Mutating a minibinder against an IS200-like transposase domain protein

The target is a transposase IS200-like domain-containing protein from Planctomycetota.

Target sequence: MPSPGKQWRHVIFSTHTSWLPGDPRGFRNREHRIHSSGDYKNPPPKEEHAGLYRYAQKISGEPVVLPVEHRETIGRAIIADLQKRDCRVLAIAIASTHVHILCELPEAPAEYRDIVGRCKTAACYAVREQKPGRLWGRNATYKPINDEQHHKNTFRYILAQEDAWTWSFKEGLQEEPDGKDSETEGEMP

Starting binder sequence: RRYEDLRDEDFIAVLDELYDRARARGRFLSDDDVDELWALNGDPAQPVRNNPALAAAFERIWDRYPQ

Co-folded model of the target and the binder:
Amino acid sequence: MPSPGKQWRHVIFSTHTSWLPGDPRGFRNREHRIHSSGDYKNPPPKEEHAGLYRYAQKISGEPVVLPVEHRETIGRAIIADLQKRDCRVLAIAIASTHVHILCELPEAPAEYRDIVGRCKTAACYAVREQKPGRLWGRNATYKPINDEQHHKNTFRYILAQEDAWTWSFKEGLQEEPDGKDSETEGEMP
Amino acid sequence: RRYEDLRDEDFIAVLDELYDRARARGRFLSDDDVDELWALNGDPAQPVRNNPALAAAFERIWDRYPQ
Repeated sequence: MPSPGKQWRHVIFSTHTSWLPGDPRGFRNREHRIHSSGDYKNPPPKEEHAGLYRYAQKISGEPVVLPVEHRETIGRAIIADLQKRDCRVLAIAIASTHVHILCELPEAPAEYRDIVGRCKTAACYAVREQKPGRLWGRNATYKPINDEQHHKNTFRYILAQEDAWTWSFKEGLQEEPDGKDSETEGEMP
Repeated sequence: RRYEDLRDEDFIAVLDELYDRARARGRFLSDDDVDELWALNGDPAQPVRNNPALAAAFERIWDRYPQ
């Protein structure tokens, strides 16, 4: 159960320039970066997303790749910052270009966007000597967890991320020798 | 807010002031604003106080969240 006034969410954010041409997600970015409409190098006007600034994005770079040796530091900085703000973390995965978090957050968008923005900054600070410059792309996805099955599916999905540093609140319990079905879906402290 | 005398260890504290200012107004500090500051704080071995572009950026961003 989440704390009073909070809700479980599946938070997803990507490294800088991880939004590449050919992604079918359409016109979600409000920056100068382009995604689906640039696969033919056709610059259609997409002004409805943020007026004129969204229509002619060009995708020019490769995503920032999080080195394997820094992923634990990044993940622990994010966990610590969320916990400092009284937001429990149930599972996290730090992959090469994506972060997935199952955590509790306040219900109001201004509050949870503030909290996640700060934890993204905490990660940048933690690895600033090894990865100077921009680490993260803009924004994040905030999917509310709607029911017990959704919660279990999300927990399992995050911990199953390949080529990722993963962590769950059960990390101490994972050392138990009883051989349970790996992670227990939806079990909460 | 004036940031011309910032030291290296003060960057996060000043960034927290910007976060707090936005939150006090029922808003949140945008990722674009944070990225602008982070791009200007490029060499972590250099003192923040010797970066007038960064200080000016803090003041610009502060003014984007008026009372």

All structures and binding effects described here are computed predictions, and none has been measured.

1. The first variant carries I12→E in binder helix 2, where isoleucine rests against target Y125. It ranks far lower than the starting design, which remains the current lead. The variant cannot be placed reliably on the target. In this starting interface, a nonpolar contact with the tyrosine ring may be hard to spare.

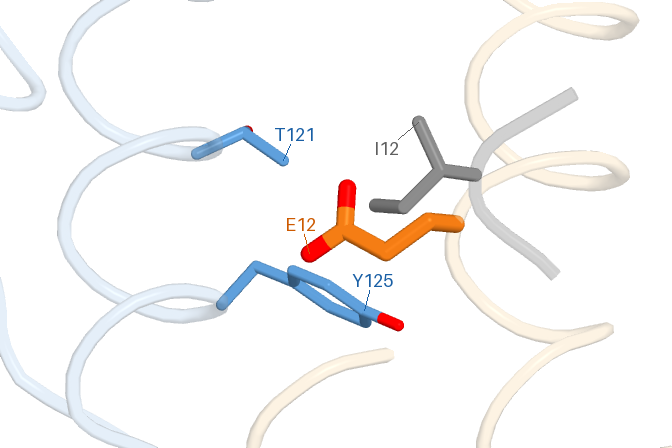
I12→E beside target T121 and Y125, with the old side chain gray, the new one orange and target residues blue. Only one of the repeated predictions is pictured each time, with dashes for its possible hydrogen bonds; the text counts only contacts that most of the models share.

2. Y19→N, D31→W and W38→T come together. Y19 lies against target G117 and R118, hydrogen-bonding to the G117 backbone and T121. In helix 3, D31 forms a salt bridge with target K120, touches R138 and hydrogen-bonds to the N139 backbone, while binder W38 covers target C124 and G133. Predicted affinity falls sharply, and no dependable binding position emerges. Losing two aromatic contacts and a charge pair could explain this, but their shares cannot be separated.

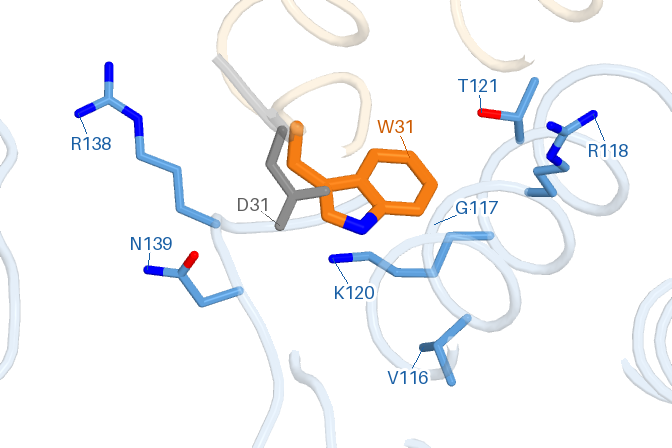
D31→W, overlaid on the earlier pose, near target K120, R138 and N139.

3. This variant combines Y19→Q, R23→K and D32→E. Y19 meets target G117, R118 and T121; R23 touches target D114 near the like-charged R118; and D32 pairs with target R138. It underperforms heavily in silico, with an uncertain pose. Two mutations preserve charge, so the lost ring is a natural suspect, though it is not isolated here.

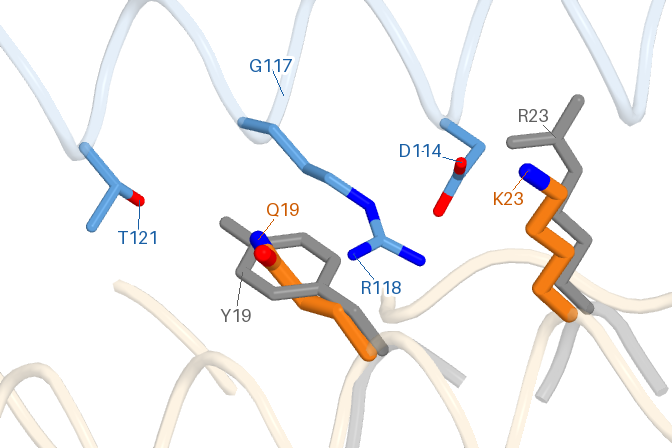
Y19→Q and R23→K, overlaid on the earlier pose, with target D114, G117, R118 and T121.

4. A45→L enlarges a binder loop residue that makes no consistent contact with the target. The variant ranks lower than the current lead. Its placement is unresolved, and the contacts do not explain the loss.

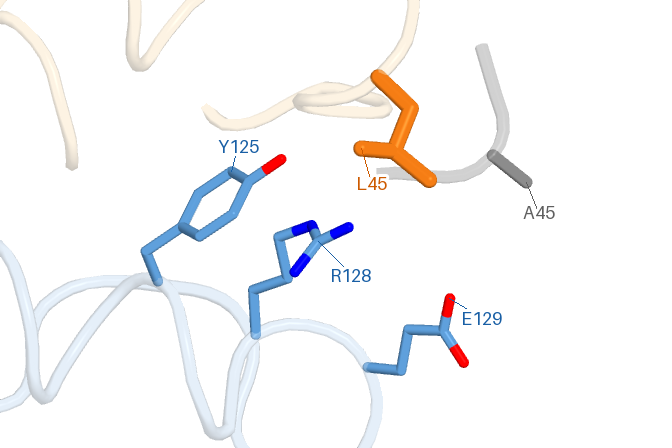
A45→L, overlaid on the earlier pose, near target Y125, R128 and E129.

5. D20→V replaces a helix 2 aspartate that forms a salt bridge with target R118. The binder is predicted to bind much more weakly, and its position becomes unclear. Valine cannot pair with arginine, which suggests that the negative charge matters here.

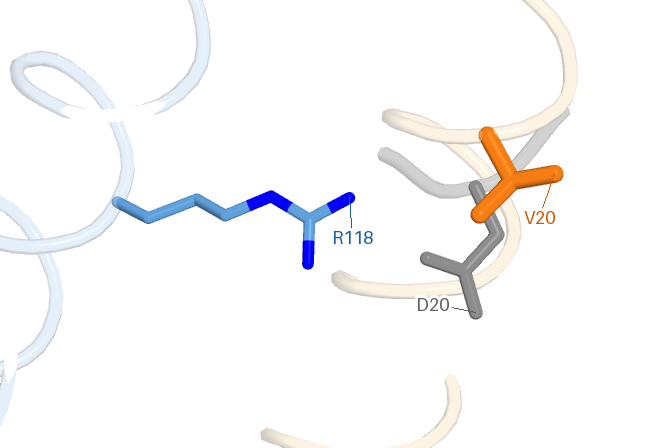
D20→V beside target R118.

6. Next come D16→M, D31→E and N41→R. D16 pairs with target R118, D31 engages target K120, R138 and N139, and binder N41 has no regular partner. The modelled interface improves greatly, and this variant becomes the current lead. The binder shifts, and M16 nestles among target R118, T121, A122 and Y125. E31 only grazes target R113 and N139, and R41 brushes target R134. Binder D10 gains a salt bridge to target R128, while I12 and L15 reach target C124 and T121, respectively. Binder Y19 loses its hydrogen bonds, and F28 leaves target R113. Flexible, nonpolar methionine plausibly suits this stretch of target helix, but no single mutation can be credited.

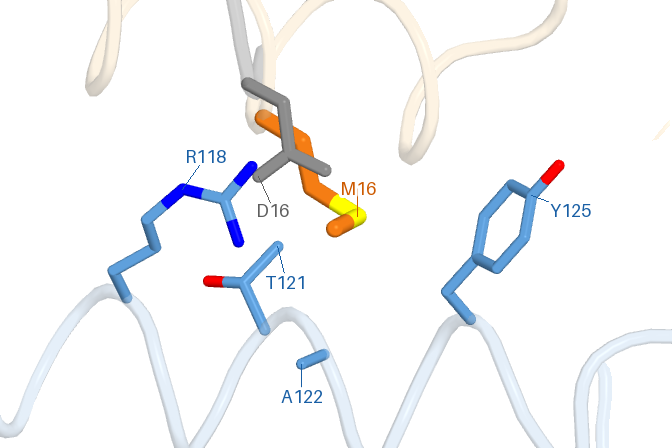
D16→M among target R118, T121, A122 and Y125, with the old binder overlaid on the new pose.

7. Y19→N is now made alone, replacing a ring that lies across target D114, G117 and R118. Predicted affinity falls far below that of the current lead, and the new contacts cannot be assigned. Glycine has no side chain, so target G117 probably leaves a hollow that tyrosine covers and the shorter asparagine cannot.

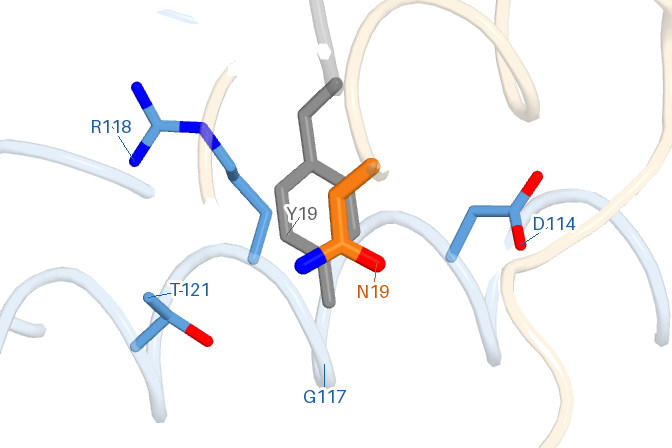
Y19→N facing target D114, G117, R118 and T121.

8. Y19→D puts an acid where the same ring meets target D114, G117 and R118. This variant ranks much lower and has no well-defined pose. Any attraction to target R118 seems insufficient to replace the ring, and target D114 may repel the new charge.

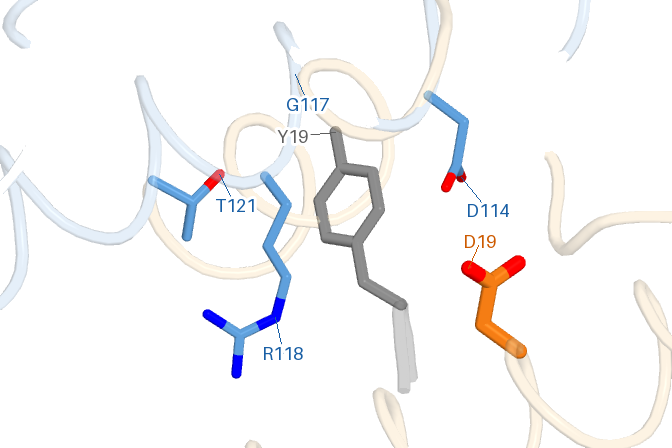
Y19→D, overlaid on the earlier pose, with target D114, G117, R118 and T121.

9. I12→E returns, with the isoleucine now touching target C124 and Y125. The variant outperforms the current lead in silico and takes its place. E12 keeps both contacts, binder D10 settles against target Y125 and R128, and binder A13 also meets Y125. Glutamate's carbon chain may preserve the packing while its charge suits nearby target R128. The same mutation ranks far lower in variant 1, so its effect depends on context; perhaps binder M16 now supplies the nonpolar anchoring.

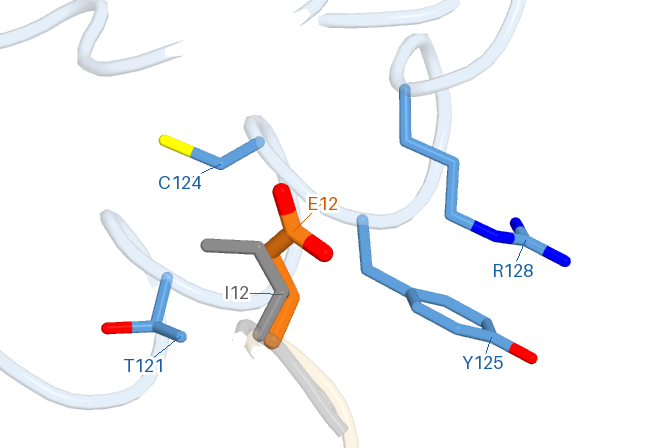
I12→E near target T121, C124, Y125 and R128.

10. M16→F introduces a ring where methionine contacts target R118, T121, A122 and Y125. The modelled interface deteriorates severely, leaving no trustworthy placement. Being nonpolar is apparently not enough: the site probably accommodates a slender, flexible chain more easily than a rigid ring.

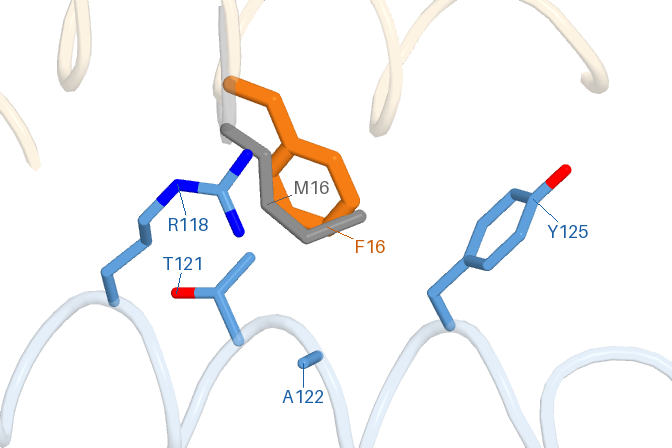
M16→F, overlaid on the earlier pose, among target R118, T121, A122 and Y125.

11. A13→L, L15→Q and E31→G are made together. In the current lead, A13 touches target Y125, L15 touches target T121, and E31 pairs with target R138. Much weaker binding is predicted. The binder adopts a different pose, with L13 against target G133 and R134, Q15 skimming target T121 and Y125, and G31 making no lasting contact. Crowding at position 13, polarity at 15 or a helix loosened by glycine could each contribute.

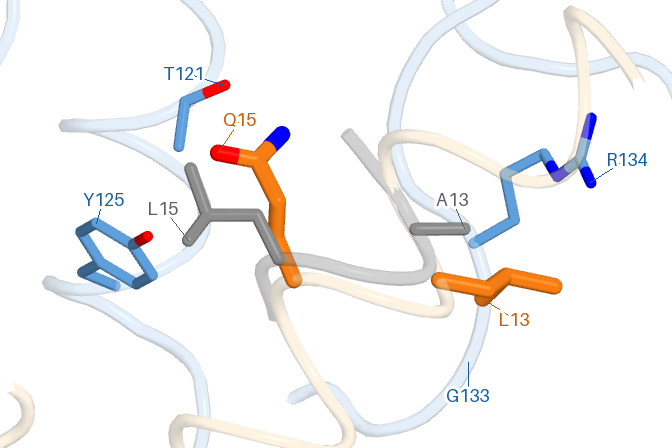
A13→L and L15→Q with target T121, Y125, G133 and R134, the old binder overlaid on the new pose.

12. M16→D, Y19→H and R23→S all alter helix 2. M16 sits among target R118, T121, A122 and Y125, and Y19 covers target D114, G117 and R118. R23 forms salt bridges with target E111 and D114 while touching the like-charged R85. The variant ranks far lower, and its pose is in doubt. The likely cause is a combined loss of packing and charge pairing along one helix face.

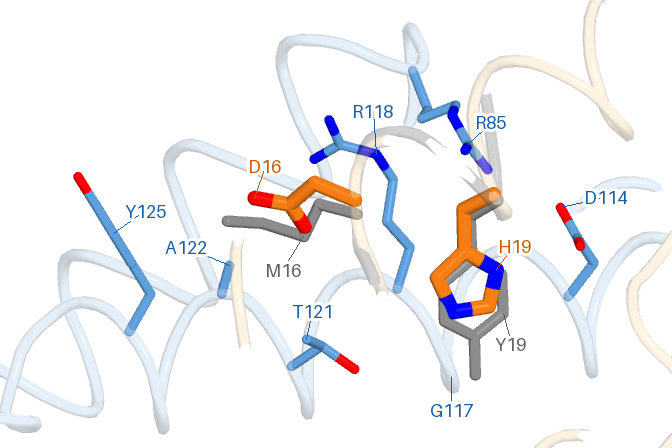
M16→D and Y19→H, overlaid on the earlier pose, near target D114, G117, R118, T121 and Y125.

13. F28→L changes a binder loop residue that leans on target A110, E111 and D114. Predicted affinity falls steeply. L28 keeps no stable contact, binder R23 loses target R85 and E111, and binder W38 loses target G133. Leucine seems too small to bridge the gap, and the wider losses suggest that phenylalanine steadies other parts of the interface.

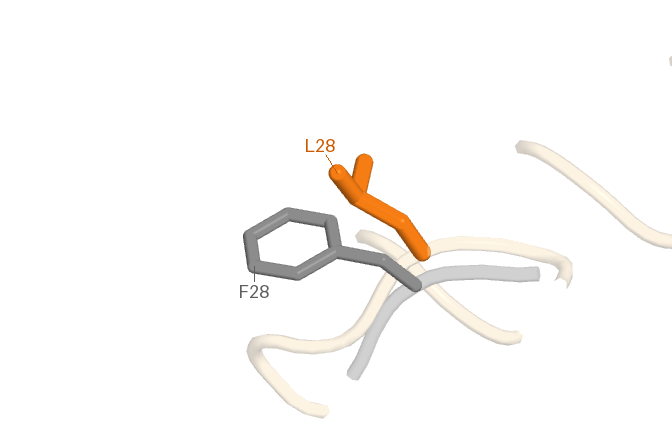
F28→L, with the old binder overlaid on the new pose and no target residue close enough to draw.

14. This variant carries A13→G, L29→I and D32→E. A13 contacts target Y125, L29 lightly touches target D114, and D32 pairs with target R138. It underperforms by a wide margin in silico and cannot be positioned with confidence. Glycine may weaken helix 2, or the longer acid may pair less well. D32→E also appears in variant 3, but never alone.

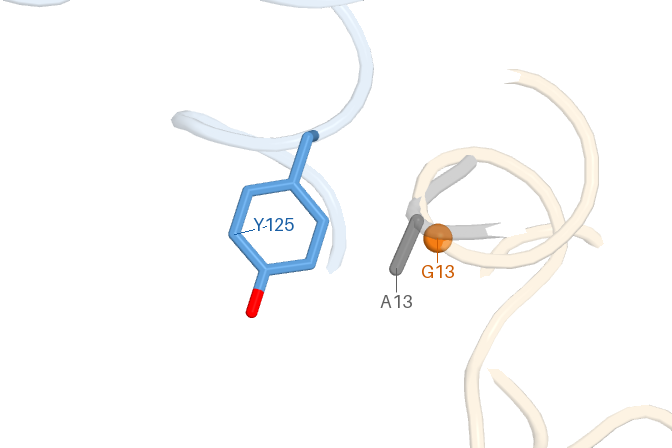
A13→G, overlaid on the earlier pose, beside target Y125.

15. M16→D and Y19→H are now joined by D32→R. M16 and Y19 line the target helix between D114 and Y125, while D32 forms a salt bridge with target R138. The variant is predicted to bind far more weakly, with no settled pose. Arginine could repel target R138, although the two mutations shared with variant 12 might suffice to explain the loss.

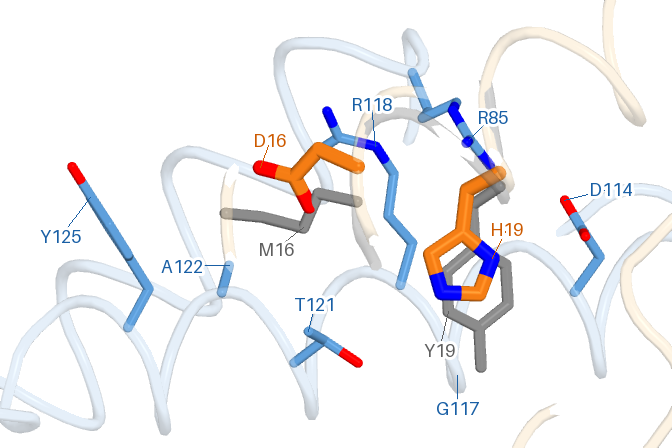
M16→D and Y19→H, overlaid on the earlier pose, facing target G117, R118, T121, A122 and Y125.

16. D10→E, Y19→L and A56→E are combined. D10, in a loop, touches target Y125 and pairs with R128; Y19 covers target D114, G117 and R118; and A56, in helix 4, has no consistent target partner. The modelled interface deteriorates greatly, and the new contacts are indeterminate. Loss of tyrosine would fit every other variant at position 19, but the accompanying mutations may contribute.

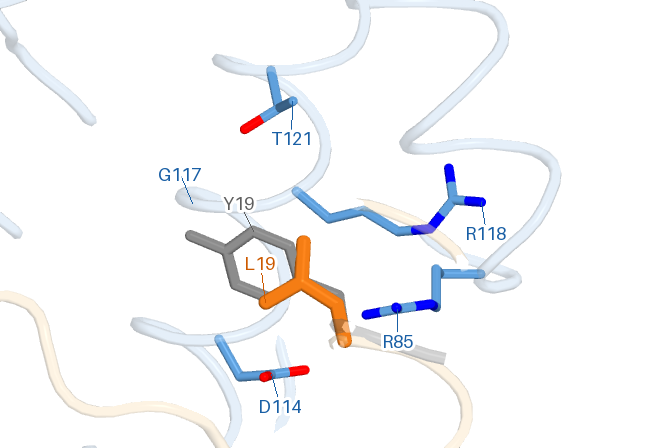
Y19→L, overlaid on the earlier pose, near target D114, G117, R118 and T121.

The best design overall is variant 9, which carries I12→E, D16→M, D31→E and N41→R. It ranks far higher than the starting design, and its interface is predicted with confidence.

Final binder sequence: RRYEDLRDEDFEAVLMELYDRARARGRFLSEDDVDELWALRGDPAQPVRNNPALAAAFERIWDRYPQ

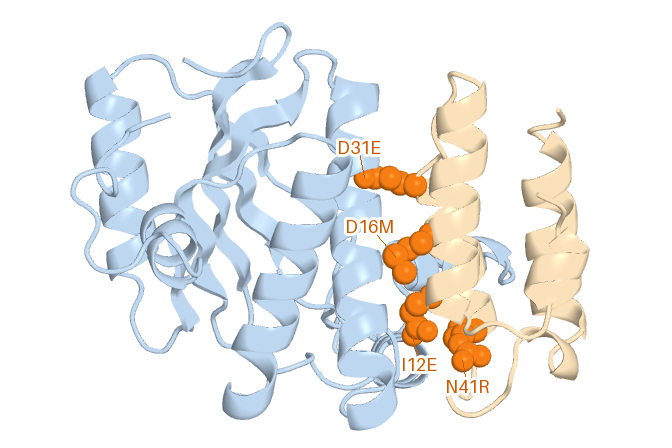
The final complex, with the target pale blue, the binder pale orange and side chains that differ from the start as orange spheres.

The predictions favor a binder that lays well-fitted nonpolar and aromatic side chains along the target helix from A110 to Y125. Single mutations support flexible methionine at binder position 16, tyrosine at 19 over target G117, and phenylalanine at 28. Binder A13, L15 and W38 extend this surface, although they are changed only in combinations. Glutamate at 12 is favored only after the mutations of variant 6 are in place.

Around that core, the predictions favor acids facing the target's arginines: binder D10 with R128, D20 with R85 and R118, E31 and D32 with R138, and D35 with R134 and R138. Binder R23 complements target E111 and D114. The changes they disfavor are replacing the tyrosine at 19, placing phenylalanine at 16, shrinking the ring at 28 to leucine and, as tested in the starting design, trading the acid at 20 for valine.